User: A tryptophan sits in a loop of this bacterial plasmid stabilization system protein, between a glutamate and a lysine. What does a nanobody need to bind there?

Target sequence: MKWRIGYSKEADKFIQKHNIRIEVREEMKKFLIKMKGENVNIDLRKLSGEWKGYYRLRKGKLRIIFEVSKSERFLFVEKIDFRGDVYK

Starting nanobody: QVQLVESGGGLVQAGGSLRLSCAASGYTFILREMGWYRQAPGKERELVAGIRILSGVTYYADSVKGRFTISRDNAKNTVYLQMNSLKPEDTAVYYCAAKVSKLSGPDYWGQGTQVTVSS

Predicted complex (target, then binder):
């Protein structure tokens, strides 16, 4: 069964502006590999507080905040930015 | 292209319970959050409870924590608000709302259902 990736309007705009769709898909694929229990080198954190239920994945300057539904086999990318910009 | 229909409101005595329902129809696969807001006469509309559709994470206004429970029936695109230990202060029009993103405000609203709690 194939997983699907969806994007918020804001995330999609960021992807288009920076032409990074392939890079984002590759990082989401790495998340799926890790979820299956395989070892993969990703900087992944589970978020808390107002972002409870979301994950943050980092690669270089890139930060991806997303939510996952295992039952729907669906990843929803909520926000993408470069590190340092998310909080300021 | 999404419609939300509330039901279950009514008149109840303080200490009583009610169960609200909100059925979503139309292009519902774009929804990421559903929830309940309420507006009492002379007051601003306020968040009551919400649920994230993908993760199932729930959240509540402080004034209703421990008394109200939000849940979702995934198969029917229906969200419920179980209201227990009702107080006169809970009297309001309750609105179902839905969002296409966490970062957006509500994108869709129901017509509202009246809840009246008498002492």
């Amino acid at each position: 069964m194939k997983w699907r990736i969806g994007y918020s309007k804001e995330a999609d705009k960021f992807i288009q502006k920076h032409n990074i769709r392939i890079e984002v898909r590759e990082e989401m694929k790495k998340f799926l590999i890790k979820m299956k229990g395989e070892n993969v080198n990703i900087d992944l954190r589970k978020l808390s507080g107002e972002w409870k239920g979301y994950y943050r994945l980092r690669k270089g300057k890139l930060r991806i905040i997303f939510e996952v539904s295992k039952s729907e086999r669906f990843l929803f990318v909520e926000k993408i930015d470069f590190r340092g910009d998310v909080y300021k | 292209q999404v419609q939300l229909v509330e039901s279950g409101g009514g008149l109840v005595q303080a200490g009583g319970s009610l169960r609200l329902s909100c059925a979503a129809s139309g292009y519902t696969f774009i929804l990421r959050e559903m929830g309940w807001y309420r507006q009492a006469p002379g007051k601003e509309r306020e968040l009551v409870a919400g649920i994230r559709i993908l993760s199932g994470v729930t959240y509540y206004a402080d004034s209703v924590k421990g008394r109200f429970t939000i849940s979702r029936d995934n198969a029917k695109n229906t969200v419920y608000l179980q209201m227990n230990s009702l107080k006169p202060e809970d009297t309001a029009v309750y609105y179902c709302a839905a969002k296409v993103s966490k970062l957006s405000g509500p994108d869709y609203w129901g017509q509202g259902t009246q809840v009246t709690v008498s002492s």

Expert: Each trial compares a variant with the incumbent, the best design so far. All structures and changes in binding are computed, and none is confirmed by measurement. Numbering runs sequentially along each chain, so that tryptophan is the target's W51.

User: The binder's R52, in CDR2, hydrogen-bonds to the backbone of target E50 and rests on Y54. Suppose R52G were present. Would the nanobody bind more poorly?

Expert: Yes, it is predicted to bind far more poorly, and no reliable pose emerges. Glycine has no side chain to reach the target loop, which probably removes an anchor.

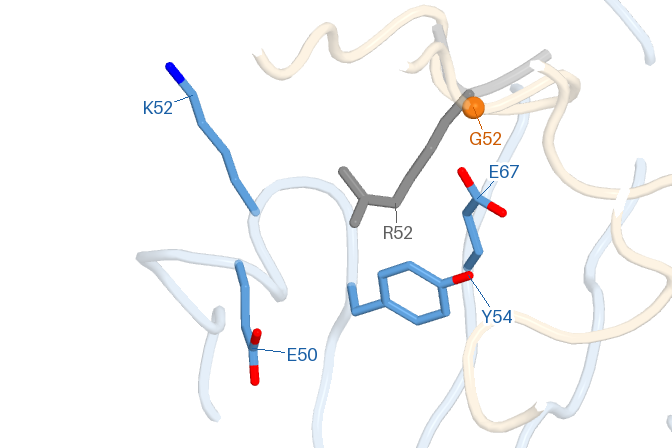
R52G near target E50, K52, Y54 and E67, with the old side chain gray, the new one orange and target residues blue. Throughout, dashed lines are the polar contacts of just the one model drawn; the text counts only contacts that most of the models share.

User: K102, in CDR3, lies against target W51, Y54 and E78, hydrogen-bonding to the E50 backbone and, through its own backbone, to E78. I need a binder at least as good as the incumbent. Does K102W clear that bar?

Expert: No, it is predicted to fall short, and its placement is uncertain. A rigid indole may be unable to follow lysine's path past the aromatic rings.

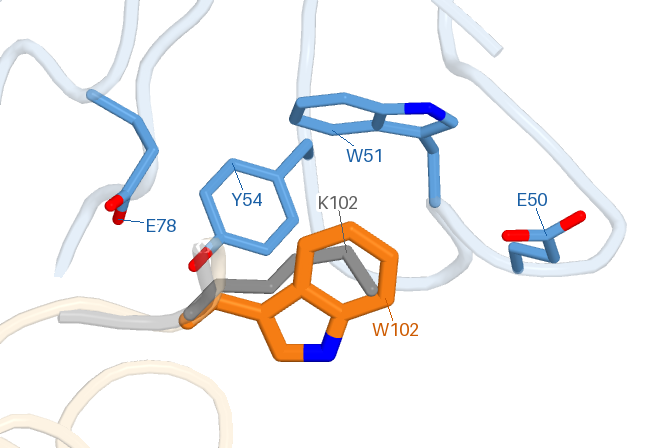
K102W beside target E50, W51, Y54 and E78.

User: Can you tell me whether K102L, replacing that same lysine, damages the interface?

Expert: Yes, predicted binding suffers, again without a trustworthy pose. Leucine offers hydrophobic surface, but the site seems to want lysine's reach and charged tip too.

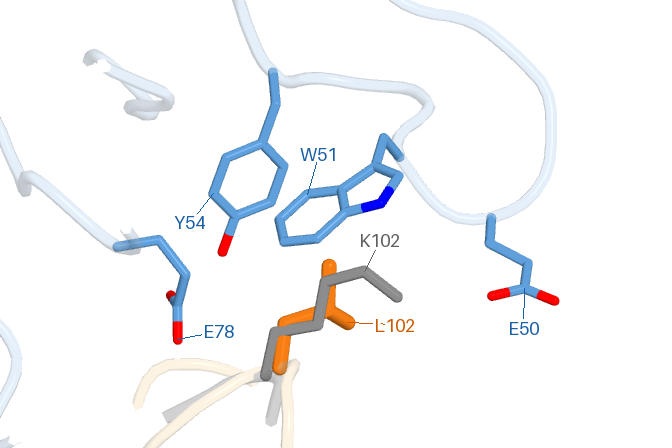
K102L among target E50, W51, Y54 and E78.

User: Next door, S101 hydrogen-bonds to target E78. Would S101I make a poorer binder?

Expert: Yes, a much poorer one in the prediction, with no dependable pose. Isoleucine removes the hydroxyl and adds branched bulk where room may be scarce.

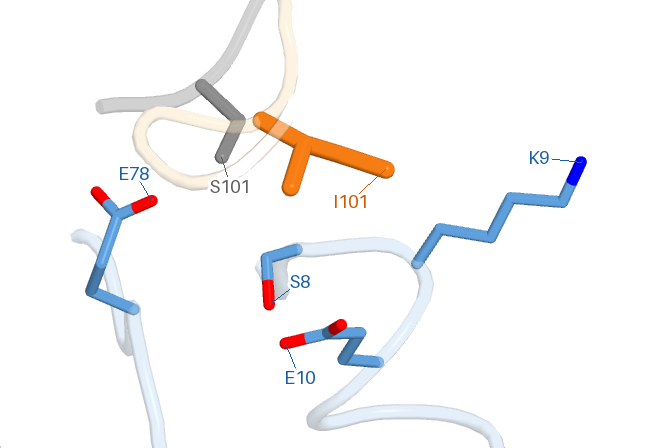
S101I with target S8, K9, E10 and E78.

User: V100, also in CDR3, only grazes target F76. Does V100E at least match the incumbent?

Expert: Yes, it is predicted to surpass it and becomes the incumbent. E100 lightly touches target K9 and F76, while the binder's S55 and S101 lose hydrogen bonds to E67 and E78, respectively. Attraction to the positive K9 is a plausible reason, though the contact is faint.

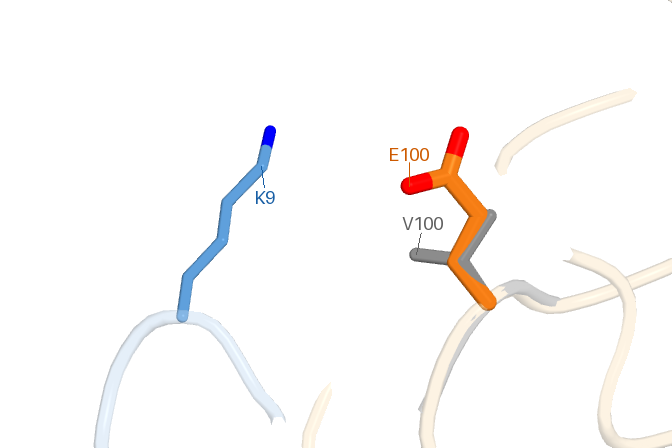
V100E near target K9.

User: In CDR2, L54 lies across target E67, S69, F74 and F76, and V57 leans on target K52. Do L54I and V57L together harm the interface?

Expert: Yes, modelled binding suffers badly and the pose becomes uncertain. Both substitutions stay hydrophobic but shift the branch point, so shape may matter here. Neither can be blamed individually.

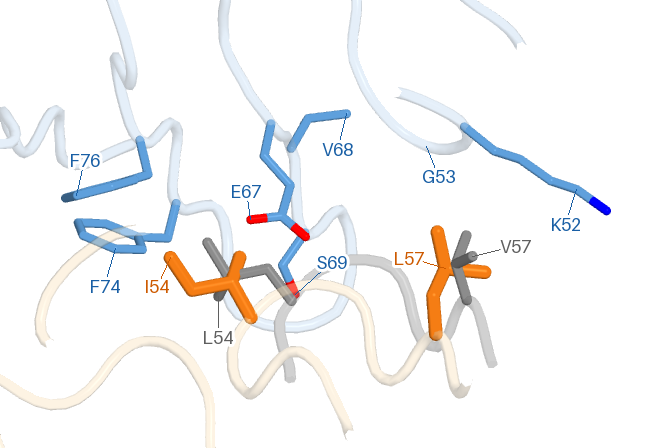
L54I and V57L with target K52, G53, E67, S69, F74 and F76.

User: Suppose that leucine alone changed, as L54Y. Would binding weaken?

Expert: Yes, the predicted drop is large. The tyrosine touches target E72 and F74 and makes a backbone hydrogen bond to S69, but gives up the packing on E67 and F76. Its ring probably cannot settle where leucine fits.

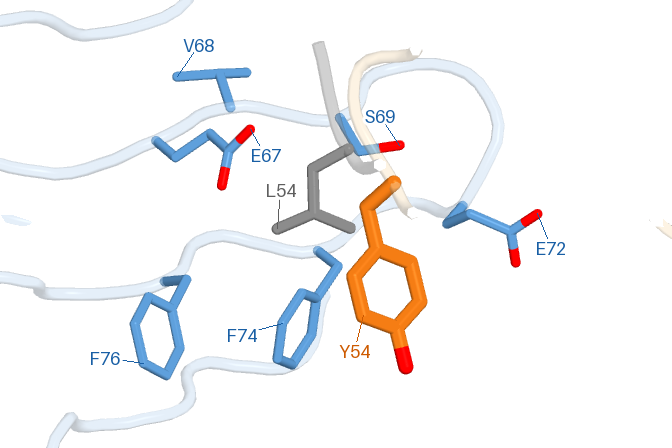
L54Y with target E67, S69, E72, F74 and F76.

User: R32, in CDR1, rests on target F74 and F76, and S101 now just brushes E78. Does R32E with S101Y meet the incumbent's standard?

Expert: No, it is predicted to fall far short, with no reliable pose. Glutamate is a poor partner for aromatic faces, and tyrosine may crowd position 101, but their effects cannot be separated.

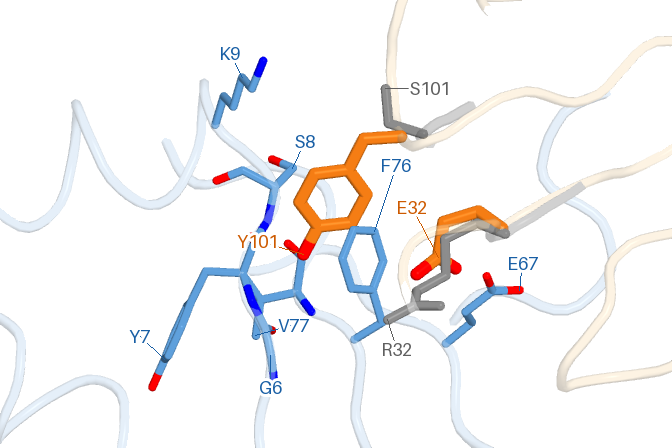
R32E and S101Y laid onto the earlier design's pose, near target S8, K9, E67 and F76.

User: Does S101K alone, at that light contact with target E78, damage the interface?

Expert: Yes, predicted binding suffers greatly, and the binder cannot be placed with confidence. Even a charge complementary to E78 does not help. Together with the isoleucine result, this suggests that position 101 needs to stay small.

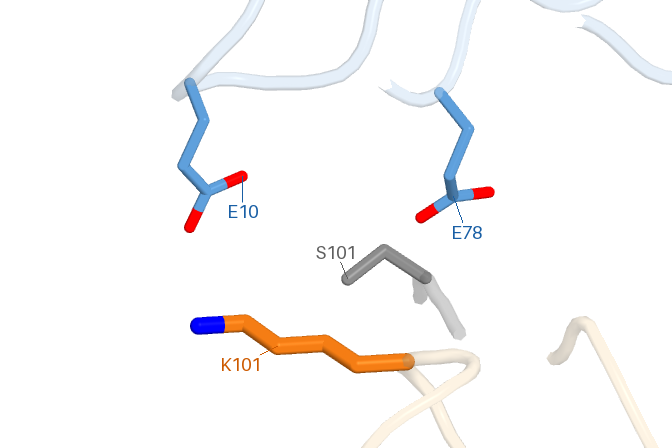
S101K near target E10 and E78.

User: In the incumbent, R52 packs against and hydrogen-bonds to target Y54, and forms salt bridges with E67 and E78. L54 still covers E67, S69, F74 and F76. Would R52L with L54Y bind more poorly?

Expert: Yes, far more poorly by the prediction, and no convincing pose appears. Leucine cannot make arginine's polar bonds, but L54Y is already costly alone, so the share due to R52L is unclear.

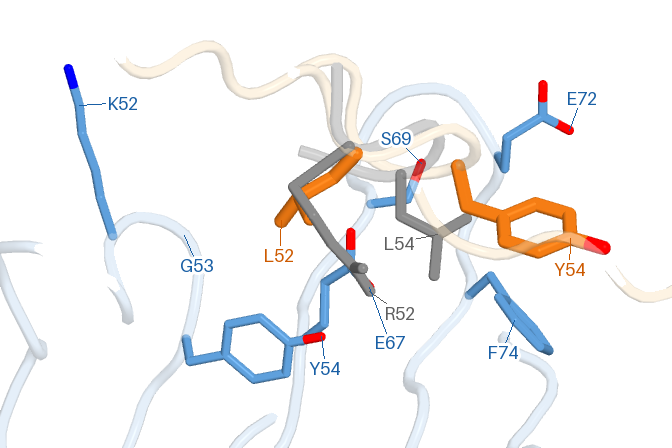
R52L and L54Y with target K52, Y54, E67, S69, E72 and F74.

User: D107, in CDR3, has no lasting contact with the target. Is D107A at least as good as the incumbent?

Expert: Yes, it is predicted to be better and is carried forward. Alanine makes no steady contact either, but the binder's S101 regains its hydrogen bond to target E78. The effect is presumably indirect, perhaps through CDR3 shape or less negative charge near an acidic site.

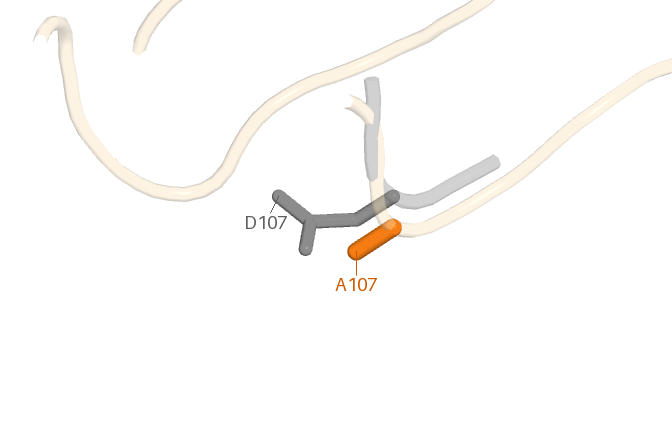
D107A, with no target residue close enough to draw.

User: F29 in CDR1 and G105 in CDR3 also lack steady target contacts. Do F29S and G105P hurt the interface?

Expert: No, predicted binding benefits, and both join the incumbent. Neither new residue engages the target, yet the binder's K102 gains a salt bridge with target E50. Proline might stiffen CDR3, though either substitution could be responsible.

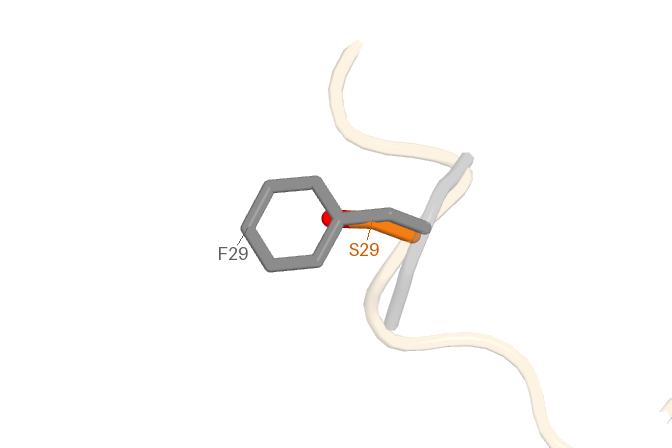
F29S, with no target residue near enough to show.

User: L103, in CDR3, nestles against target W51, E78 and K79, and its backbone hydrogen-bonds to E78. Suppose L103F were present. Would the binder be poorer?

Expert: Yes, it is predicted to be much poorer. Phenylalanine keeps only the W51 contact. The binder's R52 also leaves the backbone of target E50 and K52 for salt bridges with E67 and E78, and trades its packing on Y54 for a hydrogen bond. The ring seems to fit badly enough to shift the wider interface.

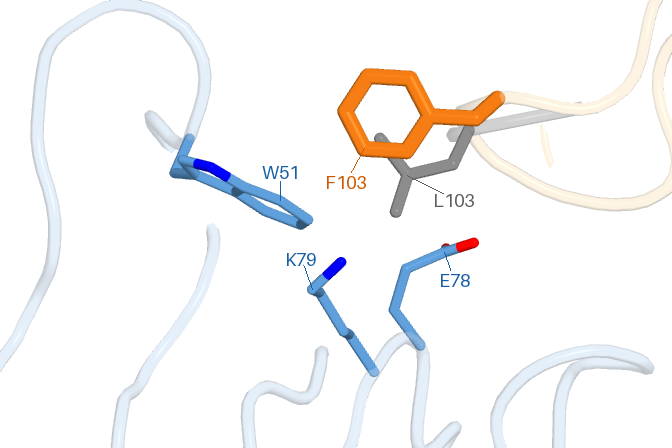
L103F with target W51, E78 and K79.

User: Does L103H, in that same spot, clear the incumbent's bar?

Expert: No, its computed binding falls far short. Histidine likewise holds only target W51, and the binder's R52 rearranges in the same way. Since polar and nonpolar rings fare alike, flat, rigid shape is the likely problem.

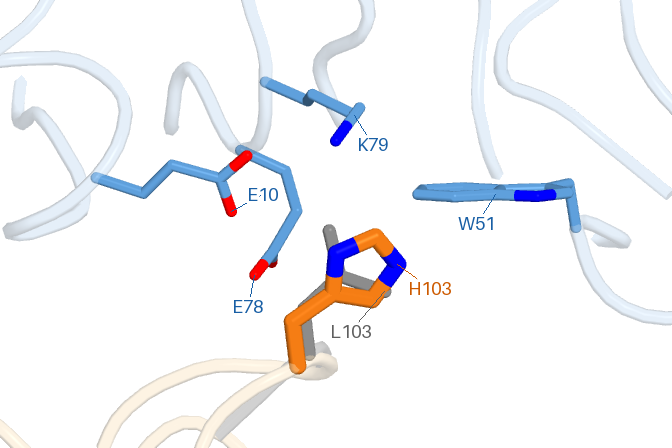
L103H with target E10, W51, E78 and K79.

User: S55, in CDR2, now makes only glancing contact with target E67. Does S55T damage the interface?

Expert: No, predicted binding holds about level, and the incumbent stays. Threonine packs against E67, and the binder's R52 gains a salt bridge there, while R52 loses its hydrogen bond and K102 its salt bridge to target E50. The gains and losses may cancel.

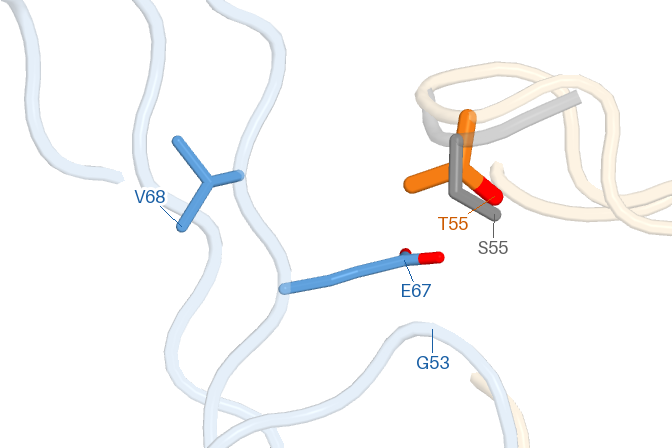
S55T beside target G53, E67 and V68.

User: With R32 on target F74 and F76, and S55 skimming E67, would R32V plus S55Y weaken binding?

Expert: Yes, the predicted loss is large. Valine keeps F76 but not F74. Tyrosine lies on target K52 and G53 with a backbone hydrogen bond to E67, and the binder's L54 gains one to S69. However, R52 and K102 lose their bonds to target E50, and K102 stops packing on E78. Lost aromatic cover or added bulk could be the cause.

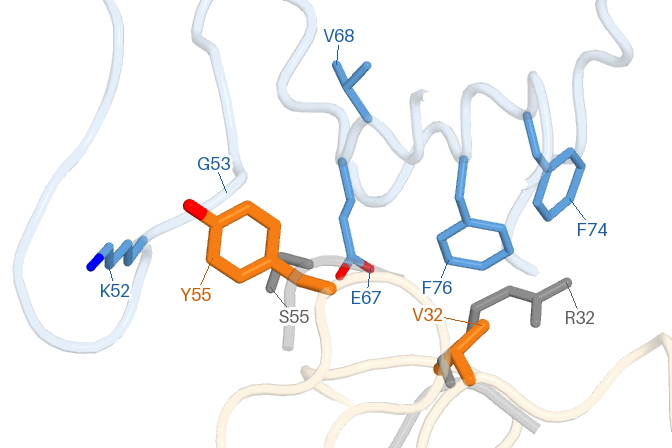
R32V and S55Y with target K52, G53, E67, F74 and F76.

User: K102 now packs on target E50, W51, Y54 and E78, with its salt bridge to E50 and backbone bond to E78. Does K102V measure up to the incumbent?

Expert: No, it is predicted to fall well short, by a large margin. Valine keeps the other contacts but loses E50 entirely. The binder's S101 leaves target F76 and L103 loses its backbone bond to E78, although L54 picks up F76 and S55 a backbone bond to E67. As with tryptophan and leucine, the long, flexible, charged side chain seems to be what is missing.

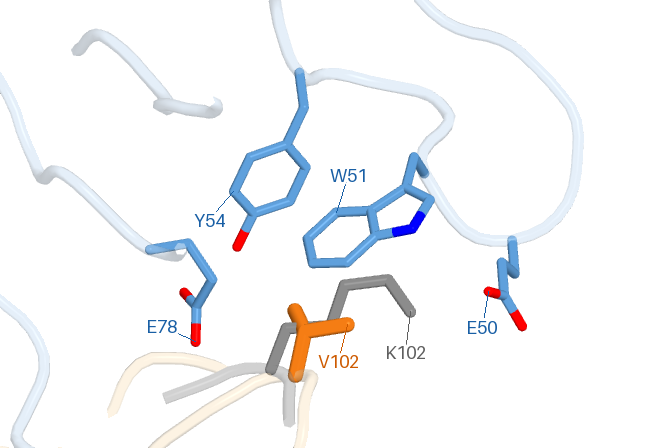
K102V among target E50, W51, Y54 and E78.

User: Can you tell me whether S55K, replacing the serine that skims target E67, harms the interface?

Expert: Yes, predicted binding suffers. Lysine only brushes target G53, E67 and V68, forming no salt bridge, and the binder's R52 and K102 lose their bonds to E50. S55T loses those too, so the difference may be that threonine gains contacts in return.

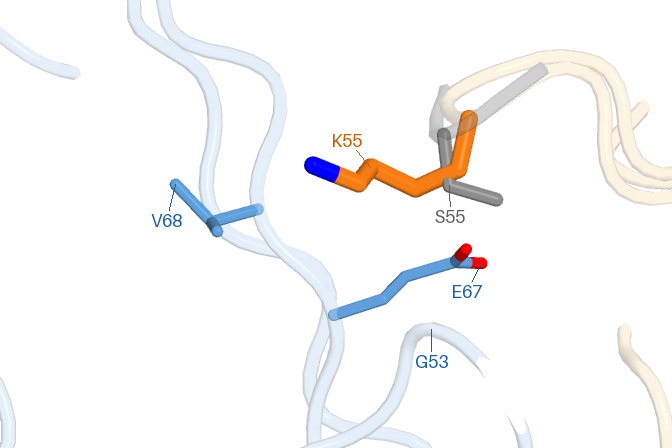
S55K near target G53, E67 and V68.

User: Which design is best overall?

Expert: The one carrying F29S, V100E, G105P and D107A, which is predicted to bind far better than the start. Its interface is modelled with confidence, and its E100 forms a salt bridge with target K9.

Final nanobody: QVQLVESGGGLVQAGGSLRLSCAASGYTSILREMGWYRQAPGKERELVAGIRILSGVTYYADSVKGRFTISRDNAKNTVYLQMNSLKPEDTAVYYCAAKESKLSPPAYWGQGTQVTVSS

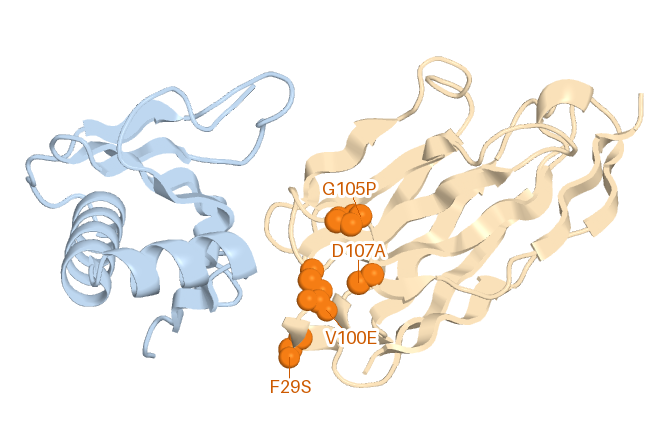
The final complex, with the target pale blue, the binder pale orange and side chains that differ from the start as orange spheres.

User: So what does this target want from a binder?

Expert: The predictions favor long, positive side chains against the target's loop: binder R52 bonding to the backbone of E50 and K52, and binder K102 running past W51 and Y54 to pair with E50. They favor leucine at binder position 103, against W51, E78 and K79, and at 54, against E67, S69 and F74. Binder R32 covers target F74 and F76, and V57 meets target K52, though neither is changed in isolation.

They also favor a small serine at binder position 101 facing target E78, serine or threonine at 55, and glutamate at 100 facing target K9. Further predicted gains come from loop positions outside the contact surface. The things to avoid are rings at binder positions 54 and 103, bulk at 101, long side chains at 55, and uncharged replacements for R52 or K102.